Designing a nanobody against a Brachionus BTB domain

How can a binder cover oily side chains and satisfy the polar groups between them? That is the problem at this mostly helical site on a potassium channel tetramerisation-type BTB domain-containing protein from Brachionus, where leucines and aromatic rings lie beside charged residues.

Target sequence: MDAIEINVGGCIFTTSLNSLTKYNDSVFCKMVNGTHPIGKDKNNLPFIDRSPILFEYILQYLRTDQLDLHKLTNDQTVSLYKALLNEARFYNLKTMIFFLENKIRN

Starting nanobody: EVQLVESGGGLVQPGGSLRLSCTASGMDSPFKIMGWYRQAPGNQRELAATISTLGTTRYADSVKGRFTISRDKNTVYLQMNSLKPEDTAVYYCHLWFLDEDMRRHAYWGQGTQVTVSS

Computed backbone of the complex, before any changes:
Amino acid sequence: MDAIEINVGGCIFTTSLNSLTKYNDSVFCKMVNGTHPIGKDKNNLPFIDRSPILFEYILQYLRTDQLDLHKLTNDQTVSLYKALLNEARFYNLKTMIFFLENKIRN
Amino acid sequence: EVQLVESGGGLVQPGGSLRLSCTASGMDSPFKIMGWYRQAPGNQRELAATISTLGTTRYADSVKGRFTISRDKNTVYLQMNSLKPEDTAVYYCHLWFLDEDMRRHAYWGQGTQVTVSS
């Protein structure tokens, strides 16, 4: 088990390499194997210029294949799903895109 | 208008404790990260601790085990125990949140001096 640090929007996240690379077509897998350039911050950590708040949900999905959205109103939930769909598309998380599209459609 | 009201700093002896607080007003979002960054003279501002609405905490390595961050609605608290002279700094409350359109907003507090000295 190897831990990896990644800077998303100024917040440092620590997670396992296995969790981050769970889906082989993702931006994360390409970042790890060096086939897709991702910038570095001033401390030489991989840097992704995206929302750290939304990235917490991305990591939850990568770790569990689920999203726990307790305590949100219907409007907040829809807004979150739409924002996460944009993030999932950016990260190329195909199963998450399908999941979110189904939630938004319904 | 968004405002950050900070309190709790001061002078304390090494080994002592302080509790900082910061209350955000003028917004109500379940999508936020709040916490504290600190800046000692001559140094860059660095993370001390943050907490998200989901309860995820982050600490600088230099404060782990000694500082505890917690949240109650729009107020965050930083309990600082076993203080060392190297903890001397101005501590700035920091707030990131997403509005109803999911646009990011960020605010800094005015800063609270913490001095750890014999």

All structures and binding changes here are computed, not measured. Numbering runs sequentially along each chain, not by an antibody scheme. Each mutant is compared with the baseline, the best design so far.

1. Binder Leu98, in CDR3, rests against target Ile53 and Leu54. Suppose Leu98Asn is introduced: what happens to binding? Result: It is predicted to weaken sharply. No reliable pose emerges, probably because a small polar amide cannot replace leucine's fit against these oily residues.

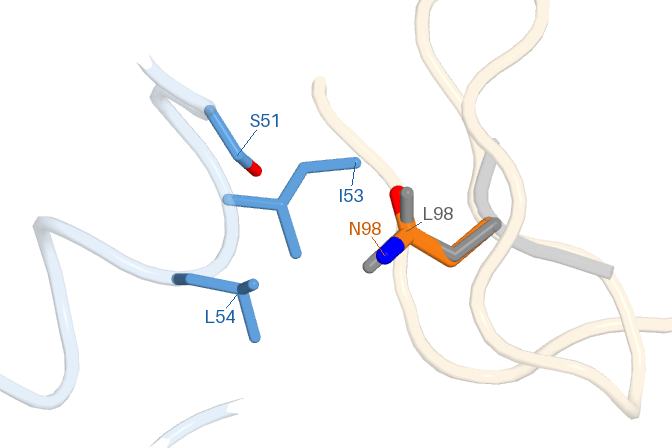
Leu98Asn near target Ser51, Ile53 and Leu54, with the old side chain gray, the new one orange and target residues blue. Here and below, any dashes link polar atoms that lie close in one sampled model; only those that persist from model to model count as bonds in the text.

2. Binder Phe31, in CDR1, lies against target Leu72 and Leu80. Does Phe31Arg gain or lose affinity? Result: It loses a great deal of predicted affinity. Its placement is uncertain, and a flexible, charged chain is likely a poor substitute for a ring among leucines.

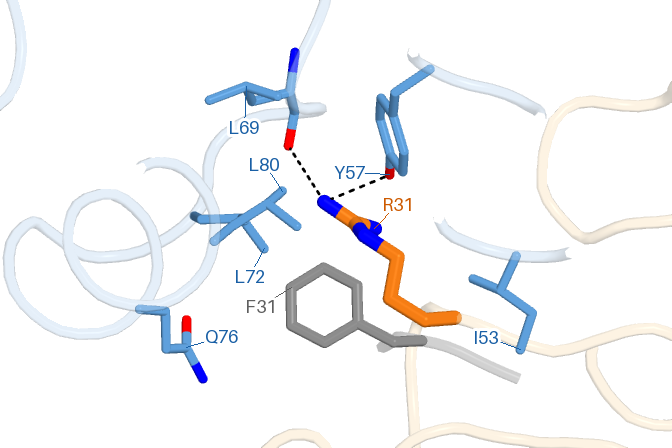
Phe31Arg with target Tyr57, Leu72 and Leu80.

3. Binder Lys32, in CDR1, only grazes target Ile53. Is Lys32Val a better, worse or equivalent binder? Result: Worse, by prediction. Valine grazes the same residue, so the contacts do not explain the loss.

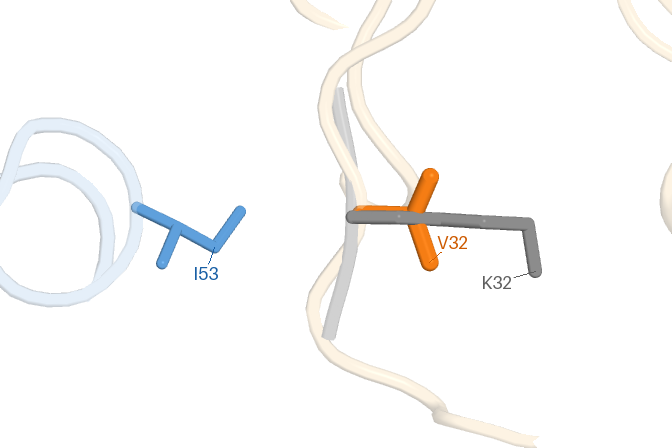
Lys32Val beside target Ile53.

4. Binder Glu100, in CDR3, brushes target Ser79. What would Glu100Ala do to binding? Result: Little change is predicted, and the baseline stays. Alanine keeps the faint contact, suggesting that the carboxylate contributes little.

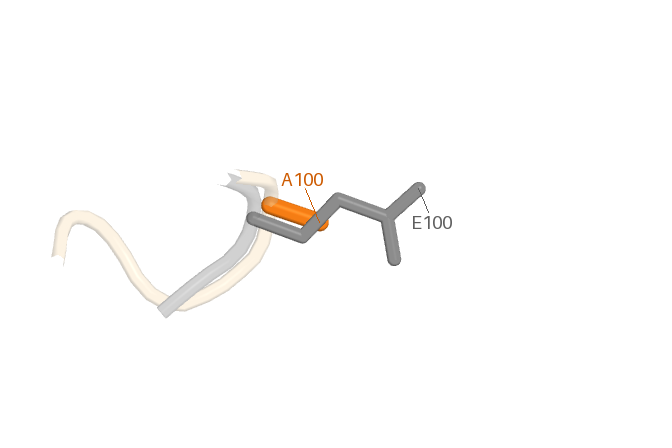
Glu100Ala, with no target residue close enough to draw.

5. Binder Phe97, in CDR3, makes slight contact with target Ile53. Does affinity rise or fall with Phe97Pro? Result: Predicted affinity falls steeply, and no dependable pose is found. Proline restricts the backbone and removes its amide hydrogen, which may distort the loop carrying binder Leu98.

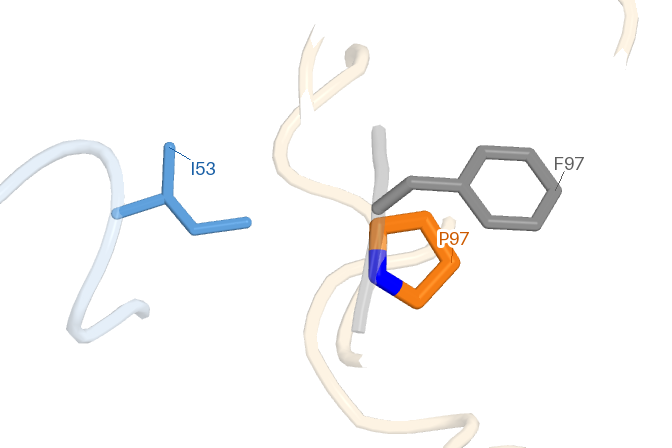
Phe97Pro laid onto the baseline's pose, near target Ile53.

6. Binder Leu54, in CDR2, sits against target Glu56 and Tyr57. How does Leu54Gln compare? Result: It is a far worse binder in the prediction, with no settled pose. The tyrosine ring probably favors a compact nonpolar neighbor.

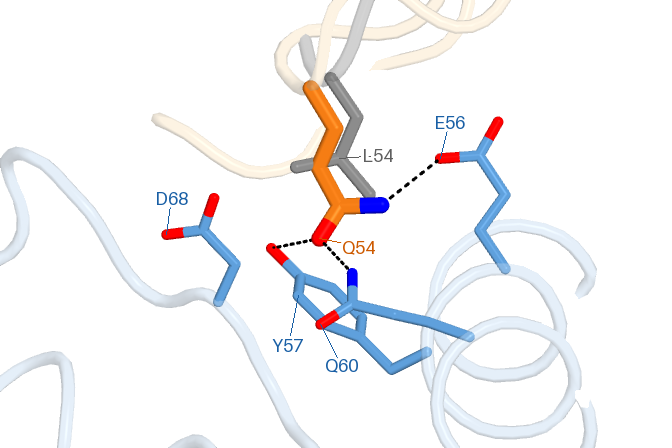
Leu54Gln with target Glu56, Tyr57, Gln60 and Asp68.

7. Binder Ala106, in CDR3, has no lasting contact with the target. Suppose it becomes serine, Ala106Ser: what follows? Result: Binding is predicted to improve, and this mutant becomes the baseline. Serine makes no lasting contact either, leaving the gain unexplained.

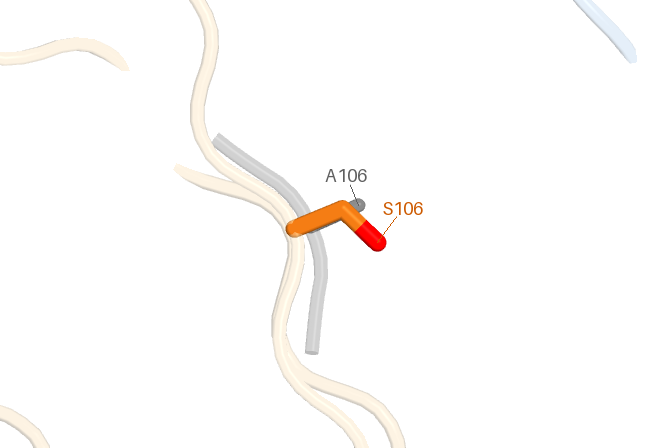
Ala106Ser, with no target residue within drawing range.

8. Binder Leu54 still lies against target Glu56 and Tyr57. Does Leu54Arg gain or lose affinity? Result: The computed loss is large. Yet arginine keeps those contacts and hydrogen-bonds to target Gln60 and the Asp68 backbone, while binder Trp96 picks up target Gly9. As with glutamine, the cost of burying a polar group may outweigh any new bonds.

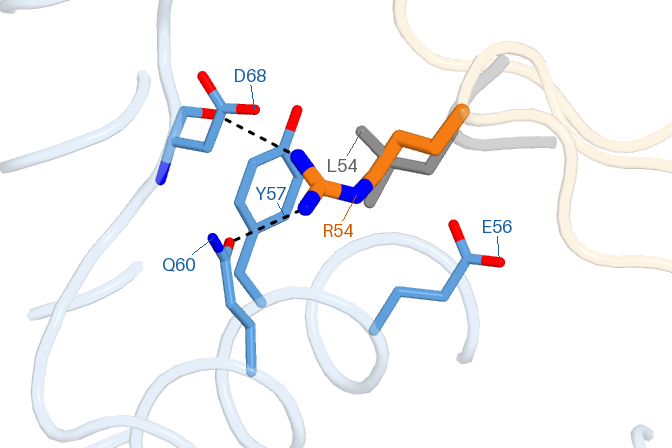
Leu54Arg with target Glu56, Tyr57, Gln60 and Asp68.

9. In this baseline, binder Phe31 touches target Tyr57 as well as Leu72 and Leu80. Is Phe31Arg better, worse or equivalent here? Result: Far worse, the prediction says, again without a trustworthy pose. This oily patch still seems unsuited to a charge.

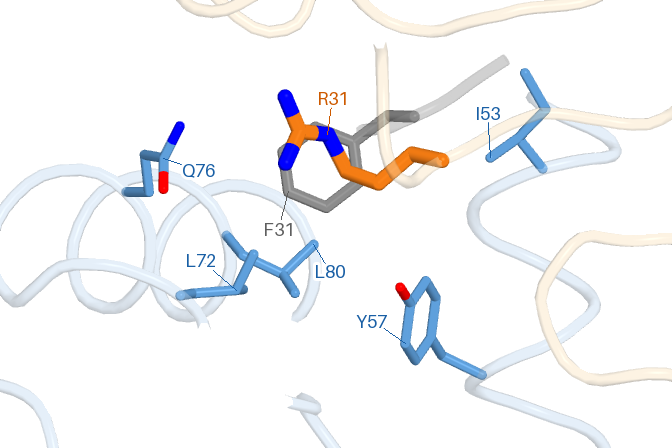
Phe31Arg near target Ile53, Tyr57, Leu72 and Leu80.

10. Binder Met102, in CDR3, covers target Ser79, Leu80 and Ala83. What would Met102Trp do? Result: Binding is expected to weaken. Tryptophan keeps those contacts, reaches target Leu54 and hydrogen-bonds to Ser79, but binder Pro30 loses target Gln76. The rigid ring may nudge the neighboring loop away.

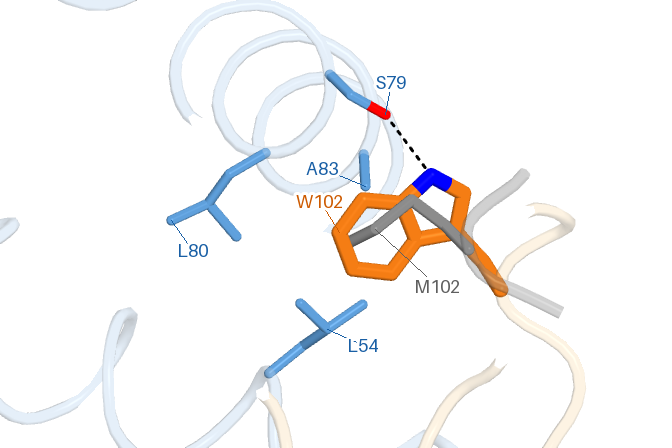
Met102Trp with target Leu54, Ser79, Leu80 and Ala83.

11. Binder Ser52, in CDR2, hydrogen-bonds to target Glu56. Does Ser52Ala raise or lower affinity? Result: It lowers predicted affinity. Alanine only skims Glu56, which now bonds to the backbone of binder Thr53 and Leu54, while binder Phe31 reaches target Gln76. These additions apparently do not replace the hydroxyl.

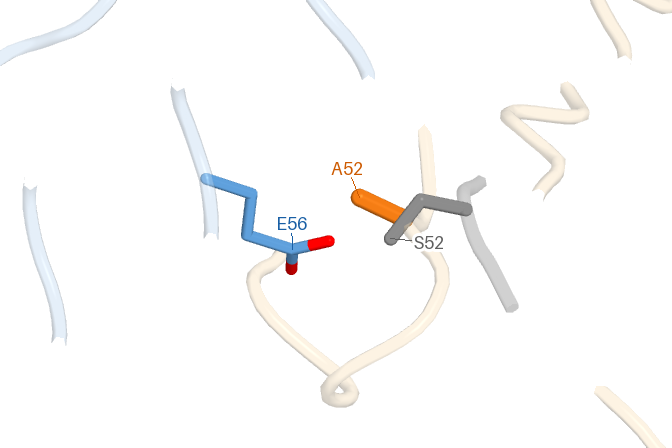
Ser52Ala beside target Glu56.

12. Binder Phe31 nestles among target Tyr57, Leu72 and Leu80. How does Phe31Asn rate? Result: It is modelled as a far worse binder, with no convincing pose. Asparagine is neutral, so the likely issue extends beyond charge to the loss of a broad nonpolar surface.

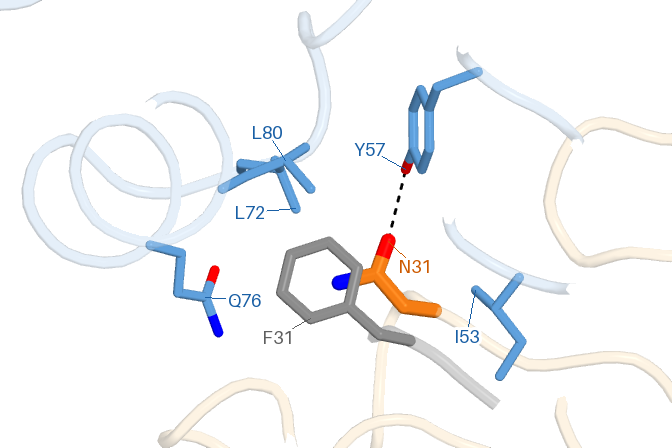
Phe31Asn with target Tyr57, Leu72 and Leu80.

13. Binder Leu98 contacts target Ile53 and Leu54. Suppose Leu98Phe is introduced: how does binding respond? Result: It is predicted to weaken greatly, and the pose becomes uncertain. Together with the asparagine mutant, this suggests that the position needs leucine's shape as well as its oiliness.

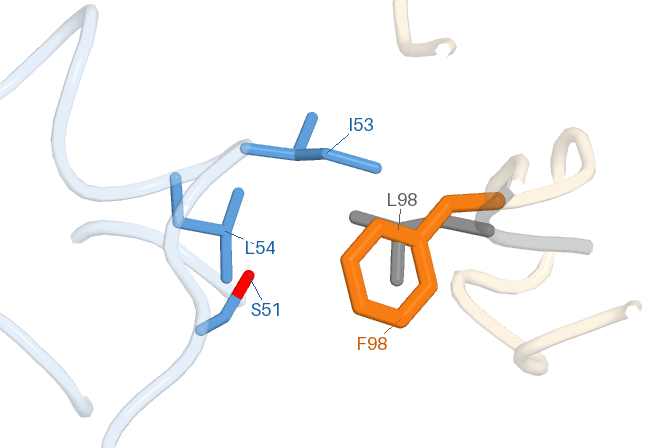
Leu98Phe near target Ser51, Ile53 and Leu54.

14. Binder Thr56, in CDR2, also hydrogen-bonds to target Glu56. Does Thr56His gain or lose affinity? Result: It loses affinity in the model. Histidine hardly meets Glu56, although the backbone of binder Thr53 gains a bond to it. A short hydroxyl side chain is probably better placed for this carboxylate.

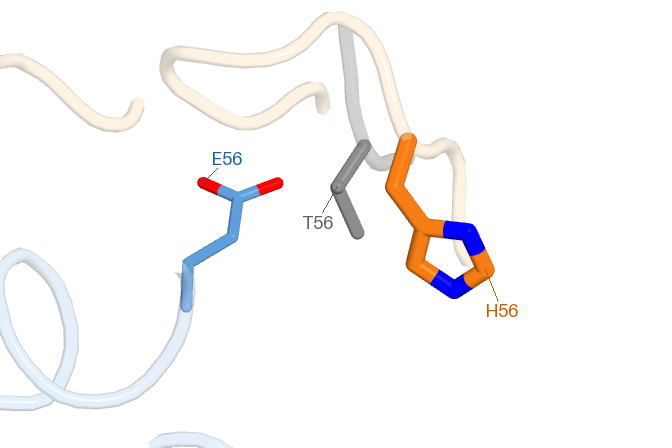
Thr56His beside target Glu56.

15. Binder Phe31 spans target Tyr57, Leu72 and Leu80. Is Phe31Leu better, worse or equivalent? Result: Far worse, as computed. Leucine holds Tyr57 and Leu80 but loses Leu72. Being nonpolar seems insufficient without the ring's reach and flat face.

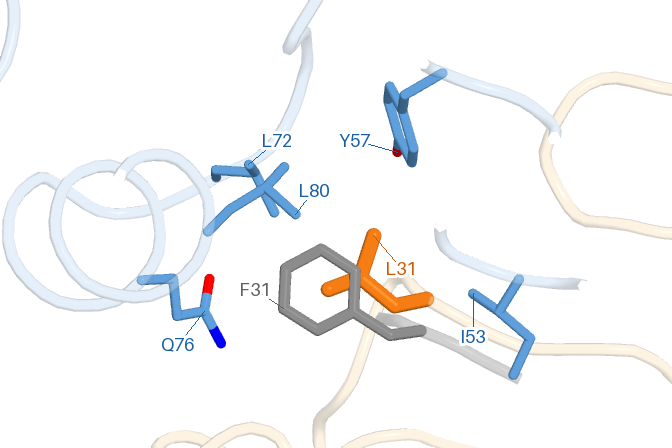
Phe31Leu with target Tyr57, Leu72 and Leu80.

16. Binder Ile33, in CDR1, presses on target Pro52 and Ile53. What would Ile33Leu do? Result: Predicted binding weakens. Leucine trades those partners for target Cys11, and binder Trp96 gains target Gly9. The two side chains are isomers, so the position of the branch probably matters.

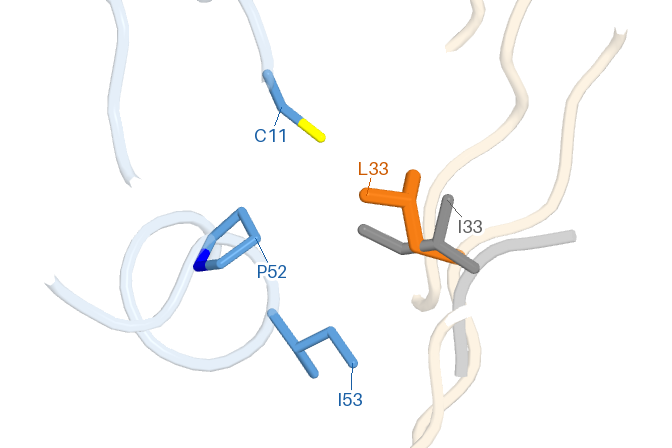
Ile33Leu with target Cys11, Pro52 and Ile53.

17. Binder Trp96, in CDR3, leans on target Pro52 in this baseline. Does affinity rise or fall with Trp96Leu? Result: Predicted affinity rises greatly, and the substitution joins Ala106Ser in the baseline. Leucine contacts both Pro52 and target Ile53, suggesting that a smaller, branched side chain fits where the bulky ring cannot.

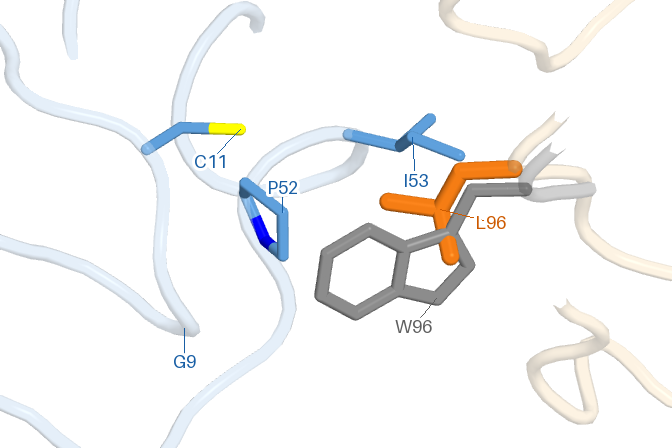
Trp96Leu with target Gly9, Cys11, Pro52 and Ile53.

18. Binder Arg104, in CDR3, lightly touches target Gly9, Arg50, Ser51 and Pro52. How does Arg104Gln compare? Result: It is a better binder by prediction and becomes the baseline. Glutamine brushes only Ser51 and Pro52. Removing a positive charge near target Arg50 may ease repulsion, though such faint contacts leave this tentative.

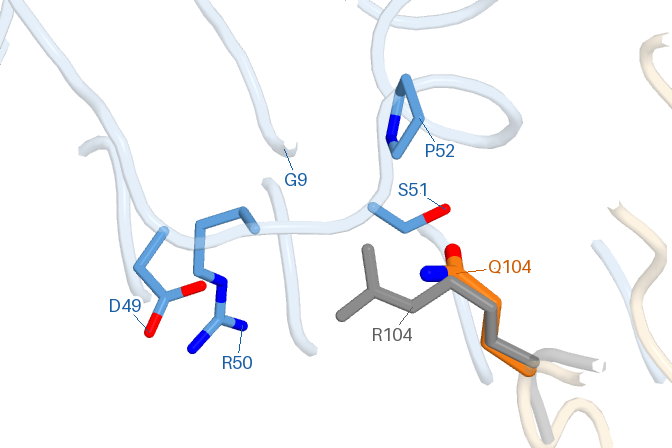
Arg104Gln near target Gly9, Arg50, Ser51 and Pro52.

The best design overall carries Trp96Leu, Arg104Gln and Ala106Ser. It is predicted to bind far better than the starting nanobody, with a confidently modelled interface.

Final nanobody: EVQLVESGGGLVQPGGSLRLSCTASGMDSPFKIMGWYRQAPGNQRELAATISTLGTTRYADSVKGRFTISRDKNTVYLQMNSLKPEDTAVYYCHLLFLDEDMRQHSYWGQGTQVTVSS

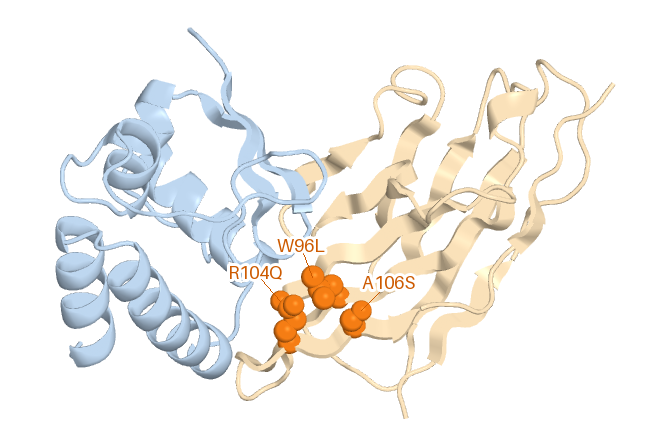
The final complex, with the target pale blue, the binder pale orange and the substituted side chains as orange spheres.

What does this target want from a binder? The predictions favor closely fitted nonpolar side chains: binder Ile33 and Leu96 on target Pro52 and Ile53, and binder Leu98 on target Ile53 and Leu54. They favor the ring of binder Phe31 across target Tyr57, Leu72 and Leu80, and flexible binder Met102 over target Ser79, Leu80 and Ala83. Around target Glu56, they favor the hydroxyls of binder Ser52 and Thr56, with binder Leu54 lying against Glu56 and Tyr57.

At the edges, binder Gln104 and Ser106 are preferred for less certain reasons. Binder Pro30, Gln44 and Arg58 also contact the target, but their preferences are untested.

The predictions argue against polar side chains at binder positions 31, 54 and 98, bulky rings at 96, 98 and 102, proline at 97 and valine at 32. Even swaps between nonpolar residues can be costly, and extra hydrogen bonds do not necessarily make up for a poorer fit.